User: Which surface of the thiosulfate sulfurtransferase GlpE, from Gammaproteobacteria, does this nanobody cover?

Target: METFTEITPEQAFELVENEGGTLCDIRDARRYAYSHAQEAFHLTNESYGHLLDEVDYDEPLIIMCYHGVSSRNTAQFLVEQGFEQVYSVKGGFDGWVHAGLPIETAY

Starting nanobody: QVQLQESGGGLVQAGGSLRLSCAASGSSISKYDFDWDRQAPGKQRELVATIFIGGGTMYADSVKGRFTISRDNAKNTVYLQMNSLKPEDTAVYYCNAVSDTIEYGDKEYWGQGTQVTVSS

Here is the predicted structure of the unmutated complex.
Amino acid sequence: METFTEITPEQAFELVENEGGTLCDIRDARRYAYSHAQEAFHLTNESYGHLLDEVDYDEPLIIMCYHGVSSRNTAQFLVEQGFEQVYSVKGGFDGWVHAGLPIETAY
Amino acid sequence: QVQLQESGGGLVQAGGSLRLSCAASGSSISKYDFDWDRQAPGKQRELVATIFIGGGTMYADSVKGRFTISRDNAKNTVYLQMNSLKPEDTAVYYCNAVSDTIEYGDKEYWGQGTQVTVSS
């Protein structure tokens, strides 16, 4: 059975910086707007079509939620849609902040 | 699952302090990230402070240095200590909890709000 890989925030950062990975934040719009990982794409039901236009099935796709729980469901869904390199971020955005990795804020 | 009830709001003069409480029931606060949001009349709701499950905190620039979010797991309560209050801080303050779960998806819970009025 095809499945996703769980990775640390540091590993997610390396995939984005060095491997052309696309980081997707699946948190609610209000929290995403307040603060999110640098360069994170806000993945929602409404933006999913845009993601499909921008990311090839063989490019790394990294999914981040609040704490690394619900991102596993989204990651598995994307594997089932044919994406070949799908990752879920352990600890979610909470873990990203604790690792001291770059963030963006809109406030 | 979790029910949130805010308290501690009221009328205070500029430069004063208030401590808001968000008492949780039905679930432990240790399972959630918490925010305090505020909404002034005619304005959009603004997230002002966040405390993560791991204990890290973040603040909006407009309140940084003046507001402190904290939690007490033993009392199952989240707090917002508001110092050096300004008339611009006048708003209804809301407590908000979020958790992610595979079984039910992500869930967001809101309190009913508590009014803070800062007079000049």

Advisor: It covers the target's helical R30, R31 and Y34, the stretch from Y66 to N73, and a helix bearing F93, D94 and V97. Numbering runs sequentially along each chain, not by an antibody scheme. Every structure and binding outcome here is computed, with nothing measured.

User: The first candidate is I53->R in CDR2, where the isoleucine rests against the target's H67. What happens?

Advisor: It is predicted to weaken binding greatly. No reliable pose emerges, but a long, charged side chain may be a poor replacement for compact packing against the histidine ring.

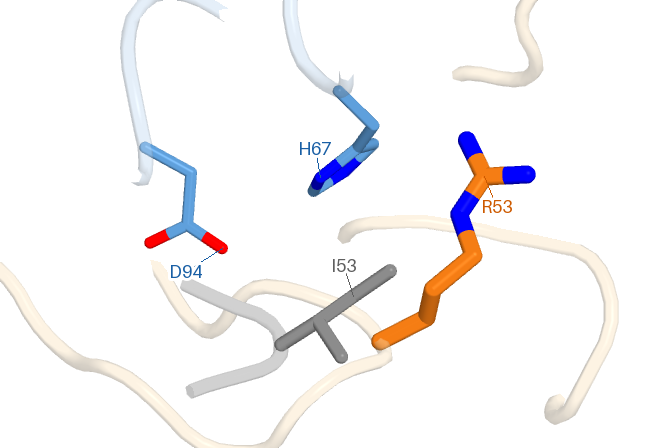
I53->R beside the target's H67 and D94, with the old side chain gray, the new one orange and target residues blue. Dashes in these pictures mark polar contacts in a single prediction; some don't hold up in repeat predictions, and the text doesn't count them.

User: D100 in CDR3 touches the target's Y66, H67, V69 and S70, and hydrogen-bonds to the backbone of H67 and V69. What about D100->T?

Advisor: That comes out far behind in the prediction, with uncertain placement. Aspartate's carboxylate can accept several backbone hydrogen bonds at once, which threonine probably cannot match.

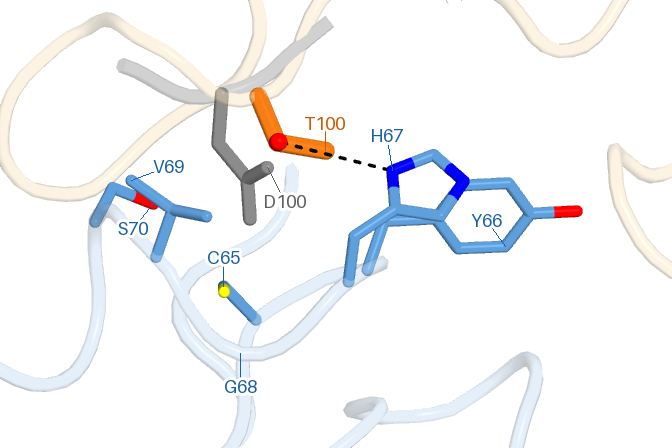
D100->T with the target's C65 through S70.

User: And I53->Y, V98->E and E108->Y together? In CDR3, V98 packs against the target's R31 and Y66, while E108 forms salt bridges with R30 and R31 near the like-charged D28.

Advisor: Affinity is expected to fall sharply, and the complex is unresolved. Losing E108's charge could matter, but the three mutations cannot be separated.

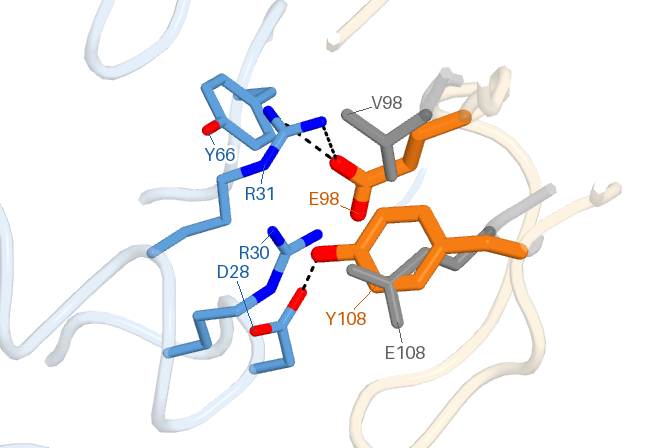
E108->Y and V98->E near the target's D28, R30, R31 and Y66.

User: D35 in CDR1 also forms salt bridges with the target's R30 and R31. How does D35->F fare?

Advisor: It is predicted to impair binding. There is no dependable pose, though phenylalanine presumably leaves the arginines short of a negative partner.

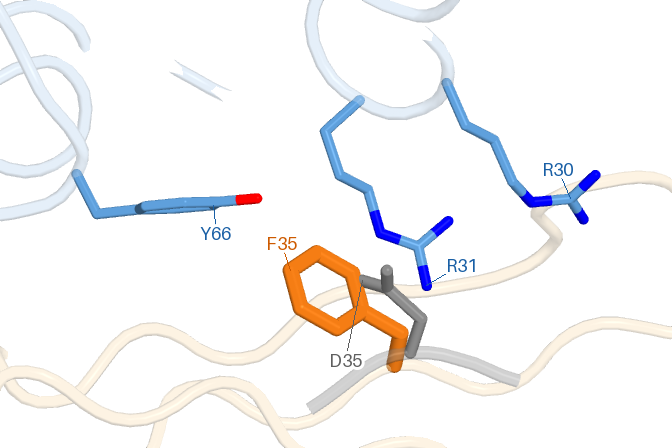
D35->F facing the target's R30, R31 and Y66.

User: What about D33->R, I53->N and E108->G? D33 in CDR1 touches and hydrogen-bonds to the target's H67, close to the like-charged D94.

Advisor: The prediction puts this candidate far behind, without a settled pose. Any relief of repulsion from D94 may be outweighed by disturbing two H67 contacts and E108's salt bridges.

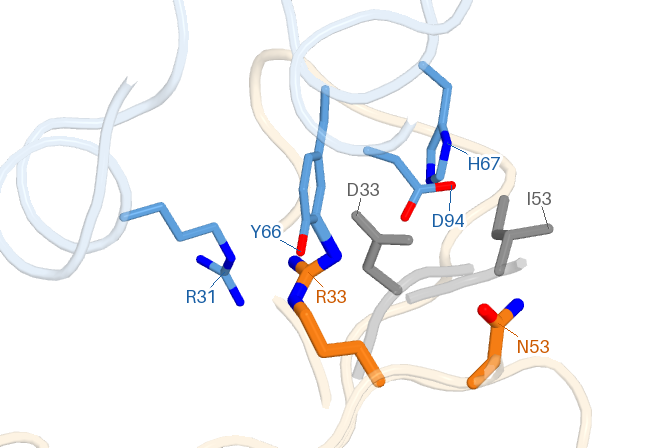
D33->R and I53->N near the target's R31, Y66, H67 and D94.

User: T50 in CDR2 only grazes the target's Y34. What does T50->G do?

Advisor: It is expected to reduce affinity greatly, and the nanobody cannot be placed reliably. So faint a contact doesn't explain this; threonine may help hold the nanobody's own shape.

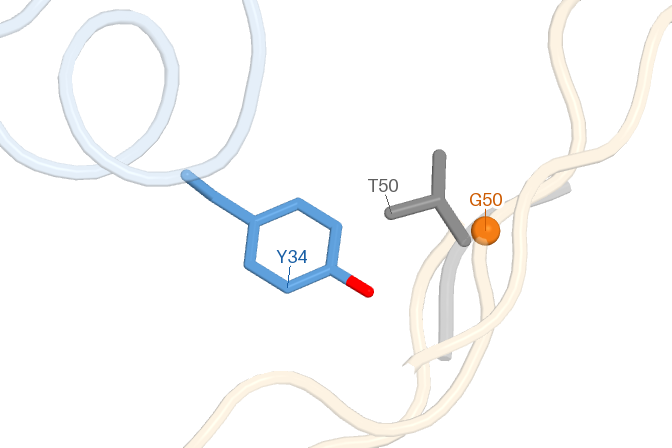
T50->G beside the target's Y34.

User: Next are D33->L, M58->W and D100->V. Both aspartates hydrogen-bond to the target's H67, and M58 in CDR2 lies against its S35.

Advisor: Predicted binding is much weaker, with no trustworthy pose. Leucine and valine side chains cannot make those hydrogen bonds, a plausible cause, although the bulky tryptophan could contribute.

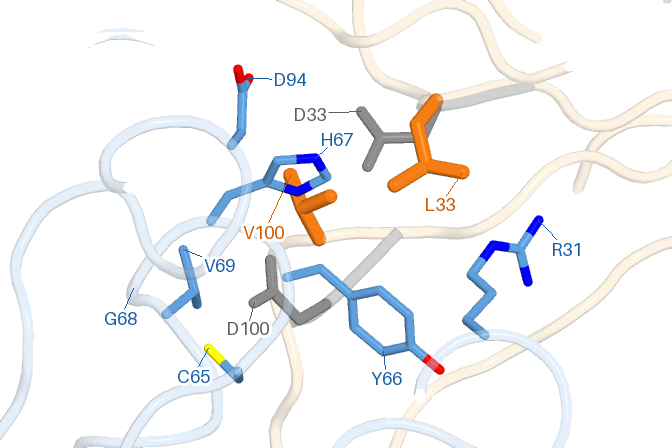
D100->V and D33->L laid onto the earlier design's pose, near the target's R31, C65 through V69, and D94.

User: What if the smaller D35->V replaces the aspartate that pairs with the target's arginines?

Advisor: It is predicted to impair binding severely. The arrangement is uncertain, but valine, like phenylalanine, offers no charge for those salt bridges.

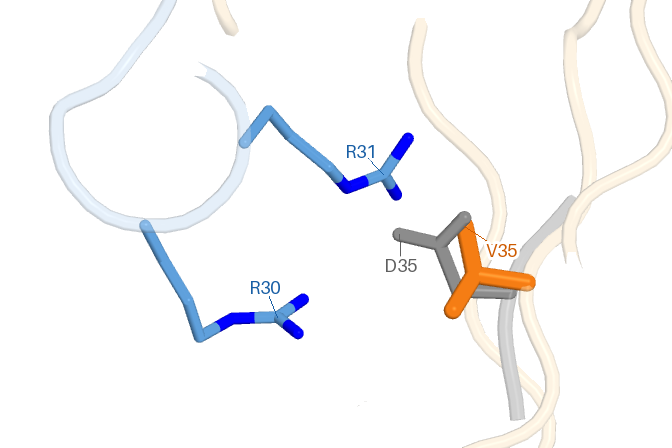
D35->V facing the target's R30 and R31.

User: And D35->E, at the same salt-bridging position?

Advisor: It comes out behind in the prediction, again lacking a firm pose. Glutamate keeps the charge but adds a carbon, which suggests that the carboxylate's exact position matters too.

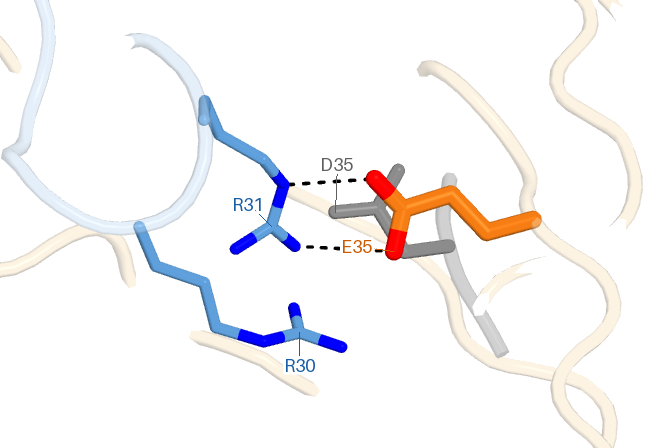
D35->E facing the target's R30 and R31.

User: How about I53->R, Y59->W and D100->E? I53 and D100 both contact the target's H67, and Y59 in CDR2 makes a backbone hydrogen bond to its Y34.

Advisor: The combination is predicted to weaken binding and yields no convincing pose. I53->R is already unfavorable alone, so this says little about the other two mutations.

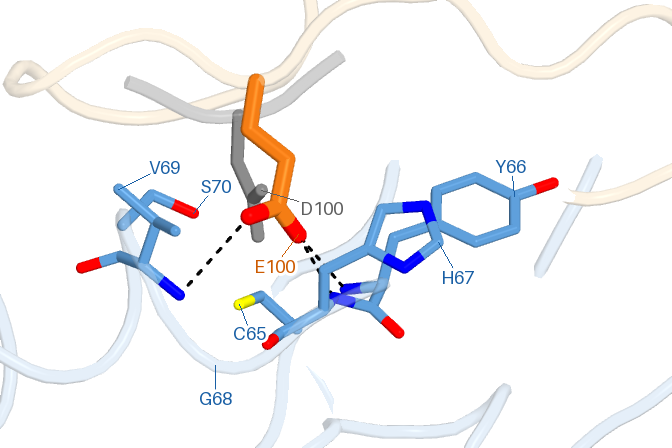
D100->E with the target's C65 through S70.

User: Then D35->Y, Y59->F and V98->T, at residues contacting the target's arginine pair, Y34, and R31 and Y66, respectively?

Advisor: Expected affinity drops, and the binding geometry is unclear. Losing D35 fits the earlier results there, though its share is not isolated.

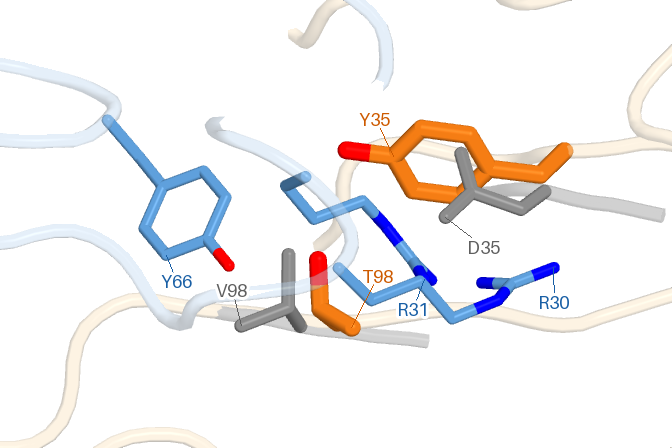
D35->Y and V98->T near the target's R30, R31 and Y66.

User: G54 in CDR2 hydrogen-bonds to the target's D94 through its backbone. What does G54->S do?

Advisor: It is predicted to strengthen binding greatly and becomes the best design so far. Serine keeps the backbone bond and adds one from its hydroxyl to D94, while the binder's I53 gains a backbone bond to the same residue. A small donor seems to secure the loop around this carboxylate.

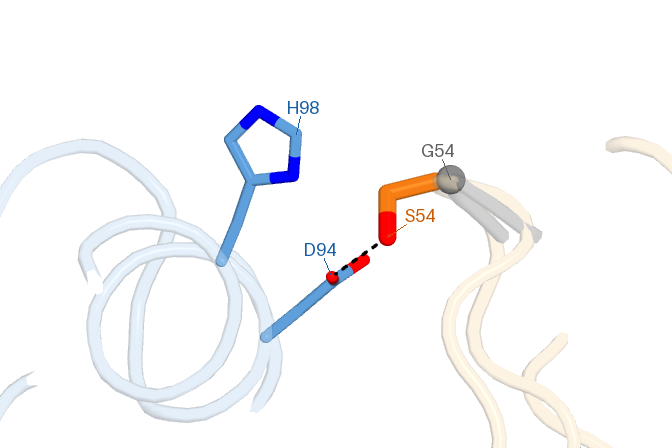
G54->S beside the target's D94 and H98.

User: On that design, what about S99->N, D100->R and E103->D in CDR3? S99 and E103 have no steady target contact, while D100 nestles against the target's C65 through S70.

Advisor: This candidate falls far behind in the prediction. N99 still makes no lasting contact, and D103 touches and hydrogen-bonds to the target's N73. R100 forms a salt bridge with D28 and still contacts Y66 and H67, but approaches the positive R31 and gives up the bonds to the loop's backbone. Elsewhere, the binder's D35 and N96 lose their links to R30, and I53 its bond to D94. The new contacts apparently cannot repay those losses.

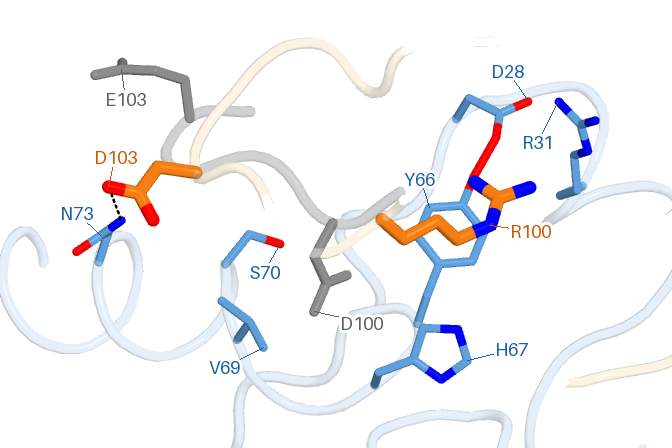
D100->R and E103->D among the target's D28, R31, Y66, H67, V69, S70 and N73.

User: F52 in CDR2 packs against the target's F93, D94 and V97. How does F52->L compare with the G54->S design?

Advisor: It is expected to enhance affinity, making it the best design so far. Leucine keeps all three contacts, and the binder's S54 now touches H98, although M58 leaves S35. A smaller hydrophobic side chain may let the loop sit more snugly on this helix.

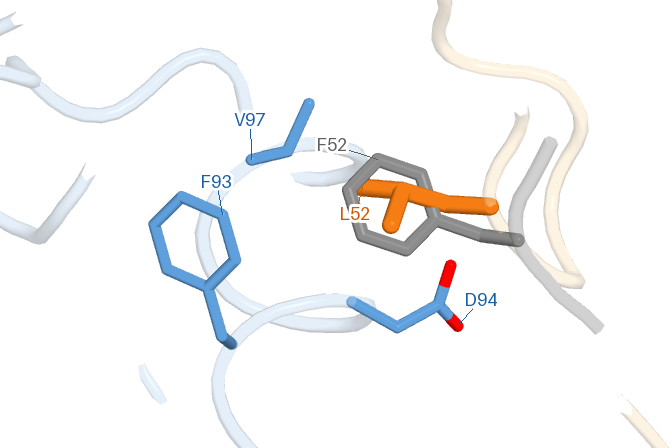
F52->L against the target's F93, D94 and V97.

User: From there, what about L52->V, Y59->R and D100->N? These residues contact the target's F93 helix, Y34, and C65 through S70, respectively.

Advisor: Together they are predicted to impair binding heavily, leaving no credible pose. Valine may be too short, and asparagine lacks the charge that suits backbone NH groups, but neither is tested alone.

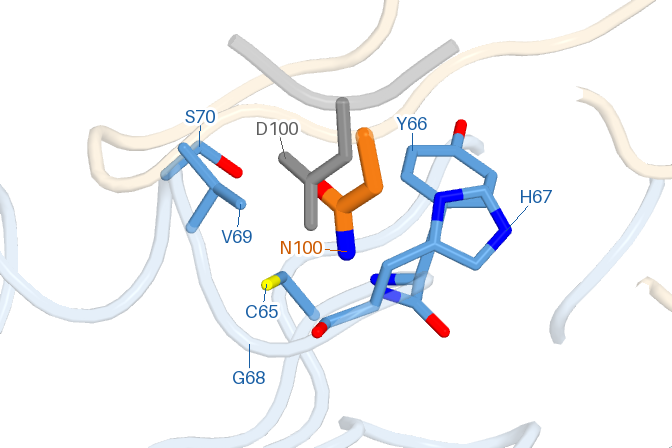
D100->N laid onto the earlier design's pose, with the target's C65 through S70.

User: And M58->I, I102->A and D106->Y? M58 now touches the target's Y34 and makes a backbone bond to it. In CDR3, I102 touches V69 and makes a backbone bond to N73, while D106 touches Y66 and hydrogen-bonds to S70.

Advisor: This comes out ahead in the prediction and is carried forward as the best design so far. I58 keeps its Y34 contacts and also packs against the target's S35, F93 and I103. A102 retains only the N73 bond. Y106 lies against D28 and Y66, dropping the S70 bond, while the binder's G105 gains a backbone bond to S70. Broader packing may explain the gain, but no single mutation can take the credit.

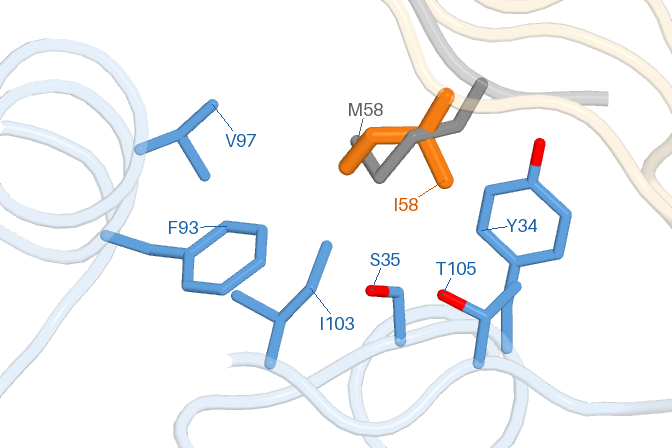
M58->I among the target's Y34, S35, F93, V97, I103 and T105.

User: What about S54->A, Y59->G and T101->N? S54 bonds to the target's D94 and touches H98, Y59 bonds to Y34, and T101 in CDR3 brushes V69 and S70.

Advisor: They are expected to reduce affinity greatly. A54 keeps the backbone bond and H98 contact but lacks the hydroxyl. G59 only skims the target's Y34 and T105, and N101 hardly reaches V69. The binder's I53 loses its D94 bond, and D100 its C65 contact and bond to H67's backbone. Losing the hydroxyl probably contributes, given the G54->S result.

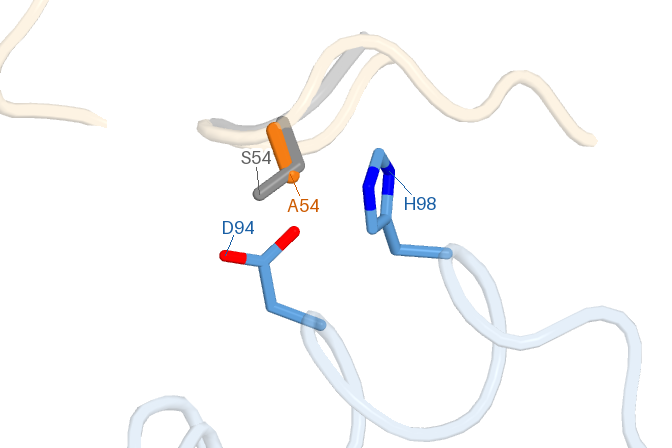
S54->A beside the target's D94 and H98.

User: Which design is best overall?

Advisor: The one combining F52->L, G54->S, M58->I, I102->A and D106->Y. It is predicted to bind far more strongly than the start, with a confidently modelled interface.

Final nanobody: QVQLQESGGGLVQAGGSLRLSCAASGSSISKYDFDWDRQAPGKQRELVATILISGGTIYADSVKGRFTISRDNAKNTVYLQMNSLKPEDTAVYYCNAVSDTAEYGYKEYWGQGTQVTVSS

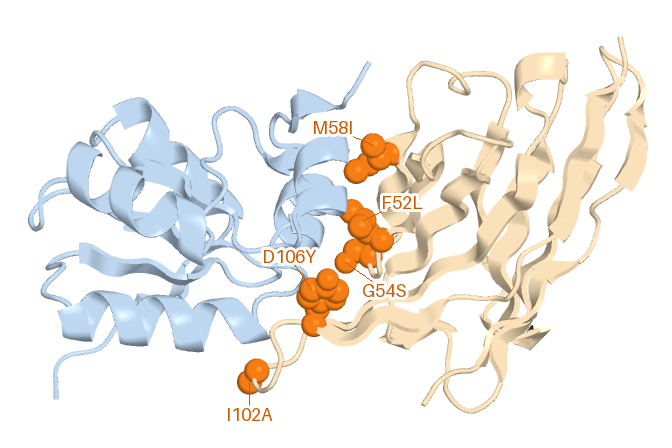
The whole final complex, with the target pale blue, the binder pale orange and side chains that differ from the start as orange spheres.

User: What does this target want from a binder?

Advisor: The predictions favor acidic side chains facing the target's R30 and R31: aspartate specifically at binder position 35, supported by D37 and E108. They favor aspartate at 100, bonding to the target's backbone from H67 to S70, and serine at 54 as a small donor to D94. Moderately sized hydrophobic residues suit the rest, with L52 against F93 and V97, I53 against H67 and, less certainly, I58 beside Y34. They argue against replacing D35 or D100, even with glutamate at 35, and against arginine at 53 or glycine at 50.